Fitting a minibinder to a bacterial CHRD domain-containing protein

A site built largely from strands and loops poses a mixed chemical problem. Its nonpolar side chains reward being covered, but any backbone amide or polar group buried with them loses its water and needs a new partner. Here the site belongs to a CHRD domain-containing protein from an Opitutaceae bacterium, and the design is a 94-residue minibinder. Every structure and binding outcome below comes from prediction, with nothing measured at the bench.

Target sequence: MSTPTATLTLSNVVFHTLPTFSTATFSLTSSDPTADFSFDNVGNTLTIQAASTTAQVEITFVLDDANHILTGLAFMPDGSAEVGRRAFPDIAVSRSTTCSTLVVTDDYSLNGTVAQTFPFVLLIQRVSDGHVGGIDPGIINNPNEN

Starting binder: FNAEFIVKLLVAILLSGNEKEFRRLIREIYEELSEEQVEQIKRRAREMLEESEGDPSKRVPLLQSDGTIKSEVLADLLREVMRKMEEVKRELEQ

Mutations are always in the binder. Each variant is built on the best design so far, the incumbent, and compared with it.

Glu21Phe, in the second helix, is predicted to weaken binding. Neither the starting design nor this variant can be placed reliably on the target, so there are no contacts to explain the cost of trading a carboxylate for an aromatic ring. Glu21 stays.

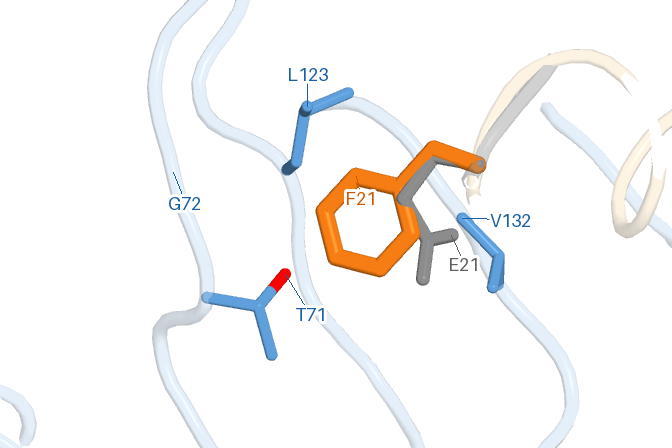
Glu21Phe with the old binder laid onto the new pose, showing the old side chain in gray, the new in orange, and target Thr71, Gly72, Leu123 and Val132 in blue. These views use one predicted model apiece and draw its polar contacts as dashes; the text follows the consensus of the predictions, so the two can differ.

Arg24Met in the second helix, paired with Leu63Phe in the first strand, also underperforms in silico. The pair removes a positive charge and adds nonpolar bulk, but the docking remains uncertain and neither mutation can be singled out. The starting design is still the incumbent.

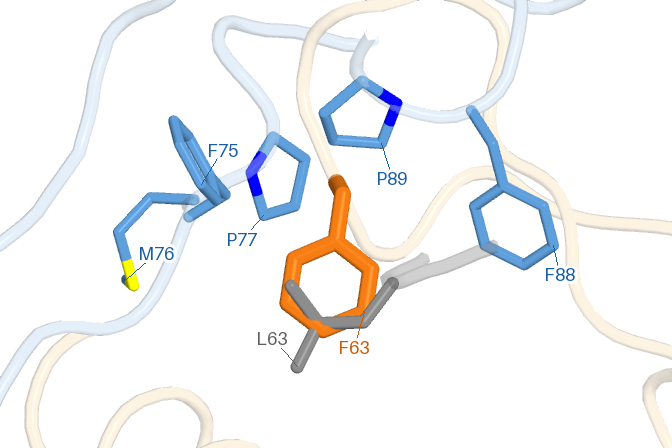
Leu63Phe beside target Phe75, Met76, Pro77 and Phe88, with the old binder overlaid on the new pose.

Leu63Glu is predicted to boost binding greatly. The binder now takes up a defined position, with its Phe5 against target Phe21 and its Glu21 against target His131 and Val132. Glu63 itself makes no consistent contact, so direct interactions do not explain the gain. Perhaps a charge on this strand discourages competing arrangements, though that is conjecture. The variant becomes the incumbent.

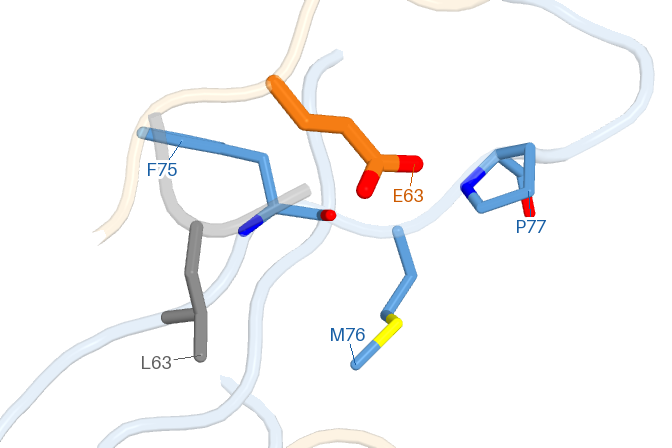
Leu63Glu with target Phe75, Met76 and Pro77, the old binder superposed on the new pose.

Phe5Arg, in the first helix, is predicted to diminish binding severely. The phenyl ring had rested against target Phe21, Gly134, Ile135 and Asp136, and with arginine the complex loses its well-defined arrangement. The aspartate might seem a natural partner for arginine, but the rest of the patch is largely nonpolar and probably cannot repay the cost of burying a charge. Phe5 is kept.

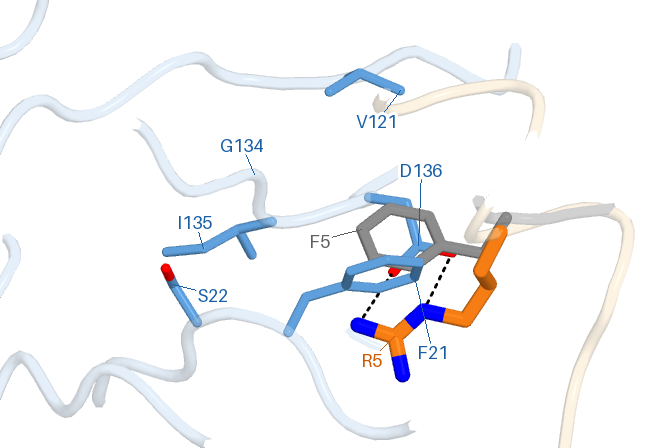
Phe5Arg among target Phe21, Gly134, Ile135 and Asp136.

Leu62Met in the first strand and Leu74Phe in the fourth helix together outperform the incumbent in silico. Leu62 had no regular partner, whereas Met62 brushes target Phe75 and Pro77. Phe74 lies against target Pro77 as the leucine did, and aromatic faces generally suit proline rings. The binder also shifts, bringing its Ser65 onto target Gly72 and its Lys8 into a salt bridge with target Asp78, although binder Glu4 now approaches that same negative charge. The gain could come from either mutation or from the repositioning, and both mutations are carried forward.

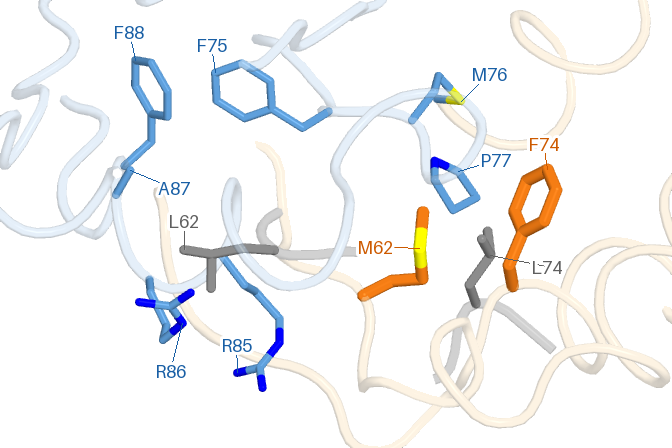
Leu62Met and Leu74Phe near target Phe75, Met76, Pro77 and Phe88.

With Glu21Ile, binding is predicted to weaken sharply. The glutamate had lain against target His131 and Val132, hydrogen bonding to the histidine and to the valine's backbone. Isoleucine retains only the packing against Val132. The binder moves, and although its Glu28 reaches target His131, its Arg24 loses a hydrogen bond to that residue and its Ser65 leaves target Gly72. Glu21 therefore looks like a polar anchor that helps set the binder's position, and it is retained.

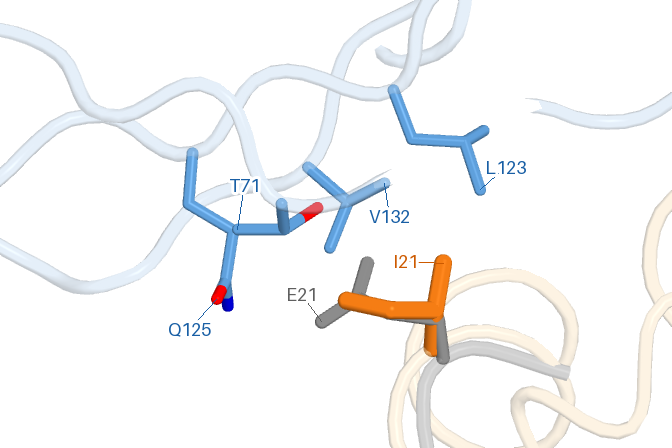
Glu21Ile with target Thr71, Leu123, Gln125 and Val132, the old binder laid onto the new pose.

Glu63Leu, combined with Val73Thr in the second strand, is predicted to strengthen binding. In the incumbent, Glu63 had come to rest against target Ile91. Now the pose shifts, and the restored leucine meets target Leu102 while its backbone hydrogen bonds to that of target Leu73. Binder Pro61 gains both packing and a backbone hydrogen bond with target Phe75, and binder Val60 reaches target Met76, while binder Ser65 comes off target Gly72.

In effect, the binder's first strand pairs with a target strand. Leu63 was also present in the poorly defined starting complex, so its value seems to depend on the surrounding sequence. Position 73 of the binder has no persistent contact before or after, but threonine could contribute indirectly. This double mutant becomes the incumbent.

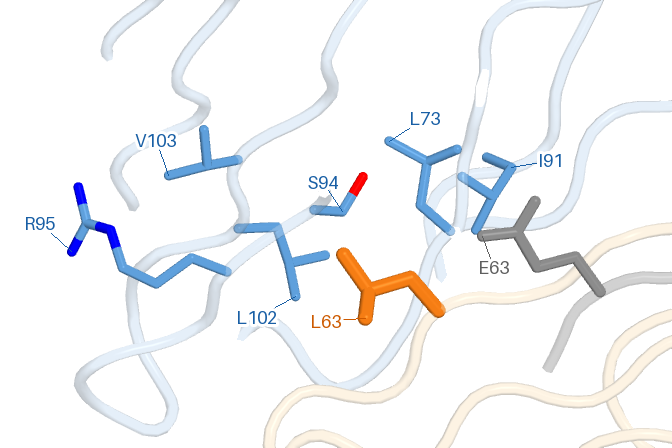
Glu63Leu near target Leu73, Ile91 and Leu102, with the old binder overlaid on the new pose.

Pro61Lys with Met62Leu, both in the first strand, leaves predicted binding about the same. Lys61 preserves the backbone pairing with target Phe75, exchanging proline's packing there for a hydrogen bond to the backbone of target Phe88. Leu62 still covers target Ala74 but lacks methionine's contact with target Leu123. Elsewhere, binder Leu63 moves from target Leu102 to Phe75, binder Glu28 hydrogen bonds to target Thr20, and binder Ser65 loses target Cys99. These exchanges may cancel around an intact strand pairing, and the incumbent stands.

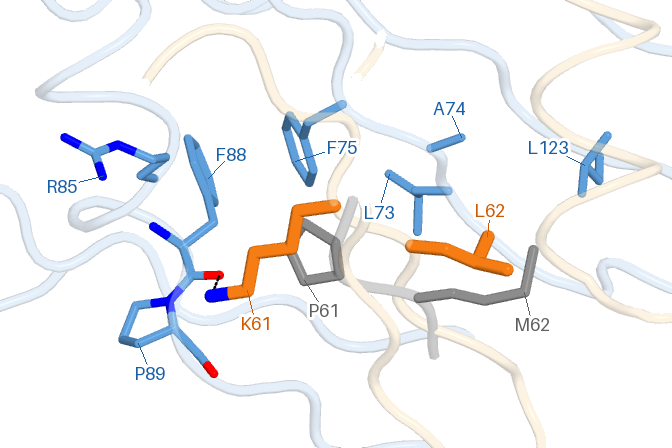
Pro61Lys and Met62Leu alongside target Ala74, Phe75, Phe88 and Leu123.

Phe5Met performs on a par with the incumbent in silico. Methionine holds on to target Phe21 and Asp136 while giving up the ring's contacts with target Gly134 and Ile135. Taken with the arginine result, this suggests that the position needs nonpolar bulk more than aromaticity. Phe5 remains.

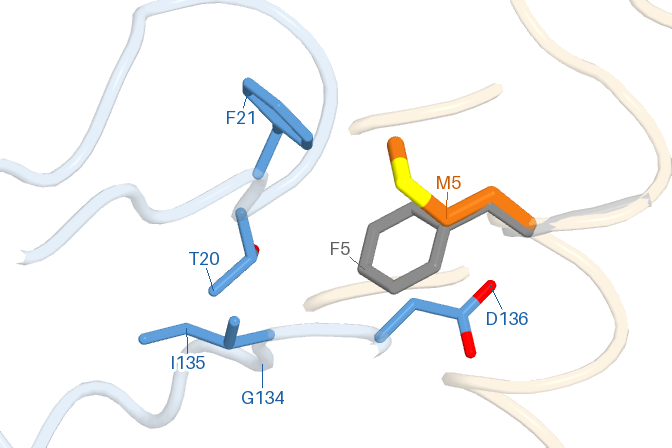
Phe5Met beside target Phe21, Gly134, Ile135 and Asp136.

Phe1Leu, at the binder's amino terminus, is predicted to make little difference to binding. Phenylalanine has no lasting contact there, and leucine only grazes target Pro19, as expected of a peripheral position. Binder Ser65 again loses its packing against target Cys99 at no evident cost. The mutation is not adopted.

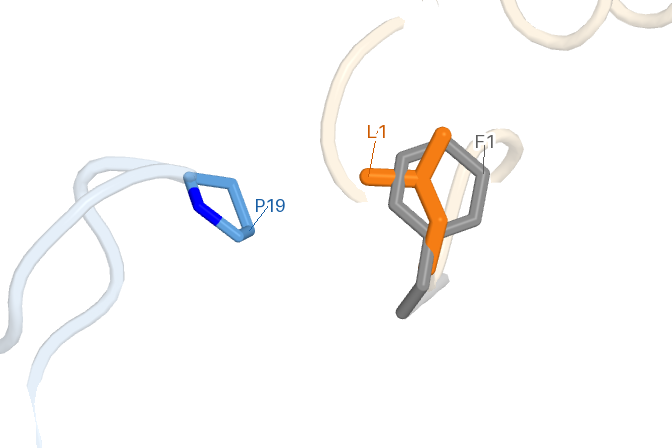
Phe1Leu with target Pro19.

Ile29Val in the second helix and Gln64Met in the first strand roughly match the incumbent in silico. Shortening residue 29 removes a glancing contact with target Leu18. Gln64 had skimmed target Thr71, Gly72, Ser96 and Leu102, and methionine skims only Thr71 and Gly72. Binder Met62 picks up target Gly72 as binder Ser65 releases target Cys99. Neither mutated side chain appears to bear much load, and the incumbent is unchanged.

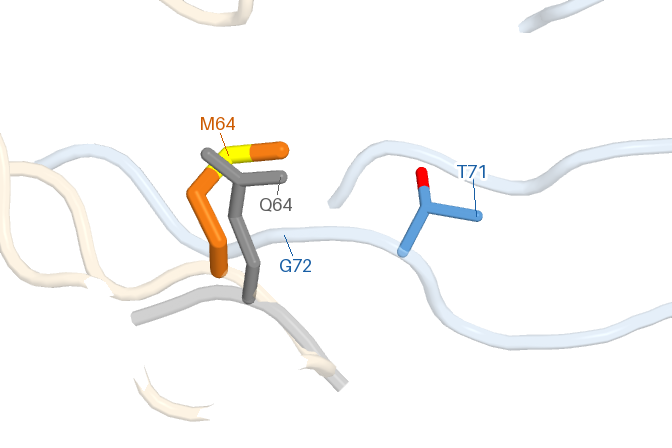
Gln64Met next to target Thr71 and Gly72.

Leu9Phe in the first helix, with Ser65Gly in the loop after the first strand, has no clear effect on predicted binding. Leu9 had only light contacts, whereas the larger ring settles against target Thr20, Leu123, Val132, Gly133 and Gly134, and binder Leu25 also reaches Thr20. Gly65 keeps the backbone pairing with target Thr71 but loses serine's packing against target Thr71 and Cys99, and its backbone bonds to target Arg95 in place of Ser96. A gain at one site may offset a loss at the other, or both may be neutral. Neither is carried forward.

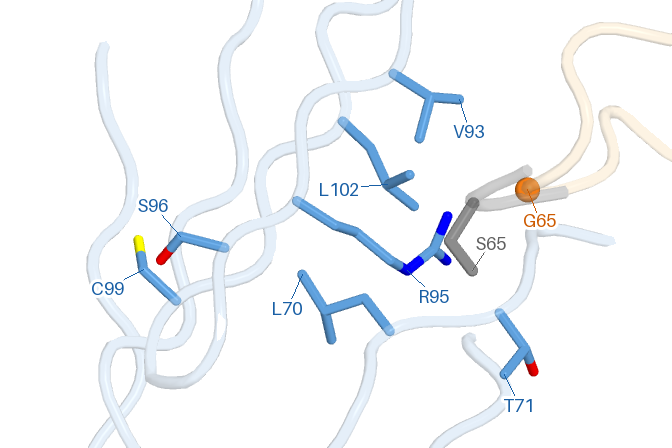
Ser65Gly among target Thr71, Arg95, Ser96 and Cys99.

Ala12Gln in the first helix, together with Lys58Asp in the loop before the first strand, underperforms by a wide margin in silico. Alanine's methyl group had fitted against target Val121 and Leu123. Glutamine keeps those neighbors, adds target Ala74 and Met76, and hydrogen bonds to the Val121 backbone, yet binder Phe5 loses target Ile135 and binder Ser65 loses target Cys99. A long polar side chain plausibly crowds this nonpolar spot. Residue 58 stays against target Pro77, but its new negative charge could be unwelcome near target Asp78. Either mutation may be responsible, and both are discarded.

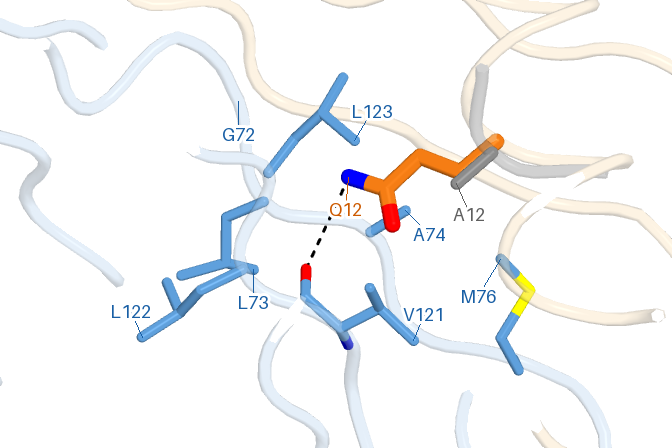
Ala12Gln with target Ala74, Met76, Val121 and Leu123.

Glu28Trp in the second helix, paired with Leu63Lys, is predicted to diminish binding. Tryptophan extends the glutamate's contact with target Leu18 to Thr17 and Pro19. Lys63 preserves the backbone pairing with target Leu73 but leaves target Leu102 for Ile91, lying against it and hydrogen bonding to its backbone. Binder Ser65 trades target Cys99 for Val93. Losing the leucine's nonpolar fit may be costly in this pose, but glutamate at 63 helped in an earlier background, and the tryptophan is not tested alone. The incumbent holds.

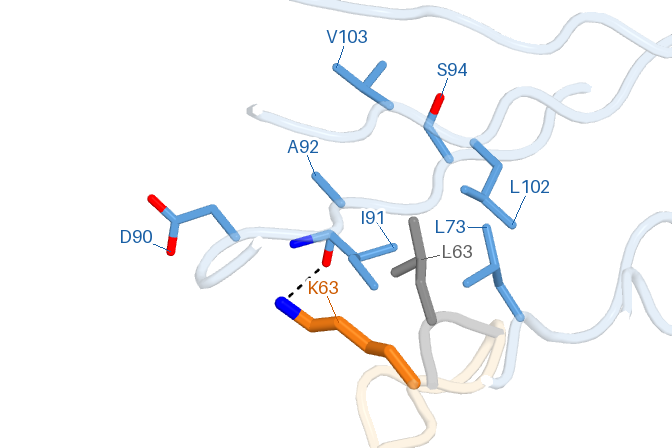
Leu63Lys near target Leu73, Ile91 and Leu102.

For Arg24Gln with Gln64Thr, predicted binding is essentially unchanged. Arginine's packing against target His131 dwindles to a light touch with glutamine. Thr64 stays at the fringe of target Thr71 and Gly72, and brushes target Val93 in place of Ser96 and Leu102. Binder Glu28 gains a hydrogen bond to target Thr20, and binder Ser65 parts from target Cys99. Both positions seem tolerant, and neither mutation is kept.

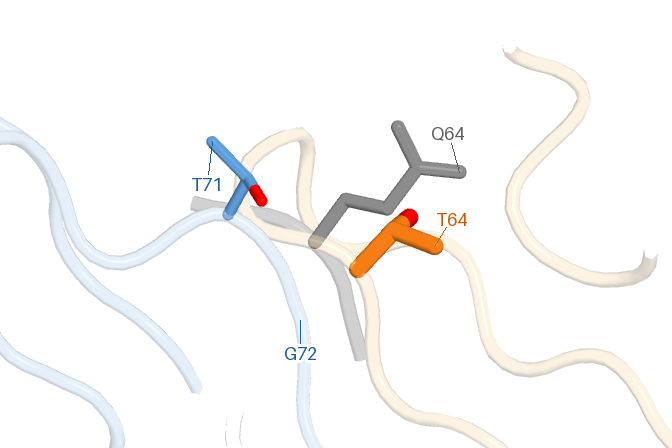
Gln64Thr beside target Thr71 and Gly72.

Pro61Trp comes out about level with the incumbent in silico. The indole lies against target Arg85 and Phe88 where proline had lain against target Phe75, and the backbone hydrogen bond to Phe75 survives. Once more binder Glu28 bonds to target Thr20 and binder Ser65 loses target Cys99. With proline, lysine and tryptophan all accommodated, the backbone is probably what matters at 61. Pro61 stays.

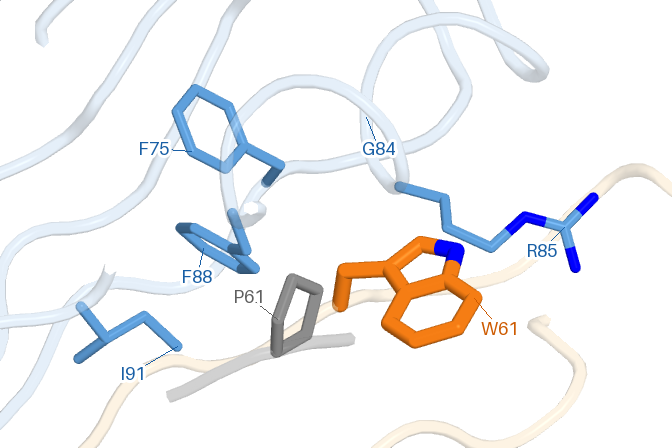
Pro61Trp with target Phe75, Arg85 and Phe88.

The best design overall is the one produced by Glu63Leu with Val73Thr. It far outperforms the starting design in silico and has a confidently predicted interface. Because position 63 returns to leucine, it differs from the start only by Leu62Met, Val73Thr and Leu74Phe.

Final binder: FNAEFIVKLLVAILLSGNEKEFRRLIREIYEELSEEQVEQIKRRAREMLEESEGDPSKRVPMLQSDGTIKSETFADLLREVMRKMEEVKRELEQ

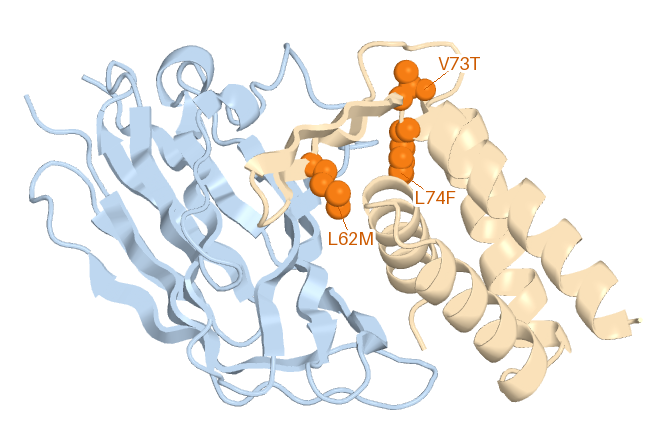
The whole final complex, with the target in pale blue, the binder in pale orange and the side chains that differ from the start as orange spheres.

The predictions favor a binder that pairs a strand with the target and covers the neighboring surface with helices. The backbones of binder residues 61, 63 and 65 bond to those of target Phe75, Leu73 and Thr71, and the side chains at 61 and 64 have considerable freedom. Nonpolar residues flank this pairing, with binder Met62 on target Ala74 and Leu123, binder Leu63 on target Leu102, and binder Phe74 on target Pro77, although their separate contributions are unresolved. On the helices, the predictions favor a sizeable nonpolar residue such as phenylalanine or methionine at 5, a glutamate at 21 able to hydrogen bond to the backbone of target Val132, and probably a small residue at 12.

They disfavor arginine at binder position 5 and nonpolar replacements for Glu21. Glutamine at 12, aspartate at 58, tryptophan at 28 and lysine at 63 are suspect too, though each is seen only in a double mutant. Extra contacts alone do not reliably boost predicted binding, so the safer course is to preserve the strand pairing and the helical anchors at 5 and 21.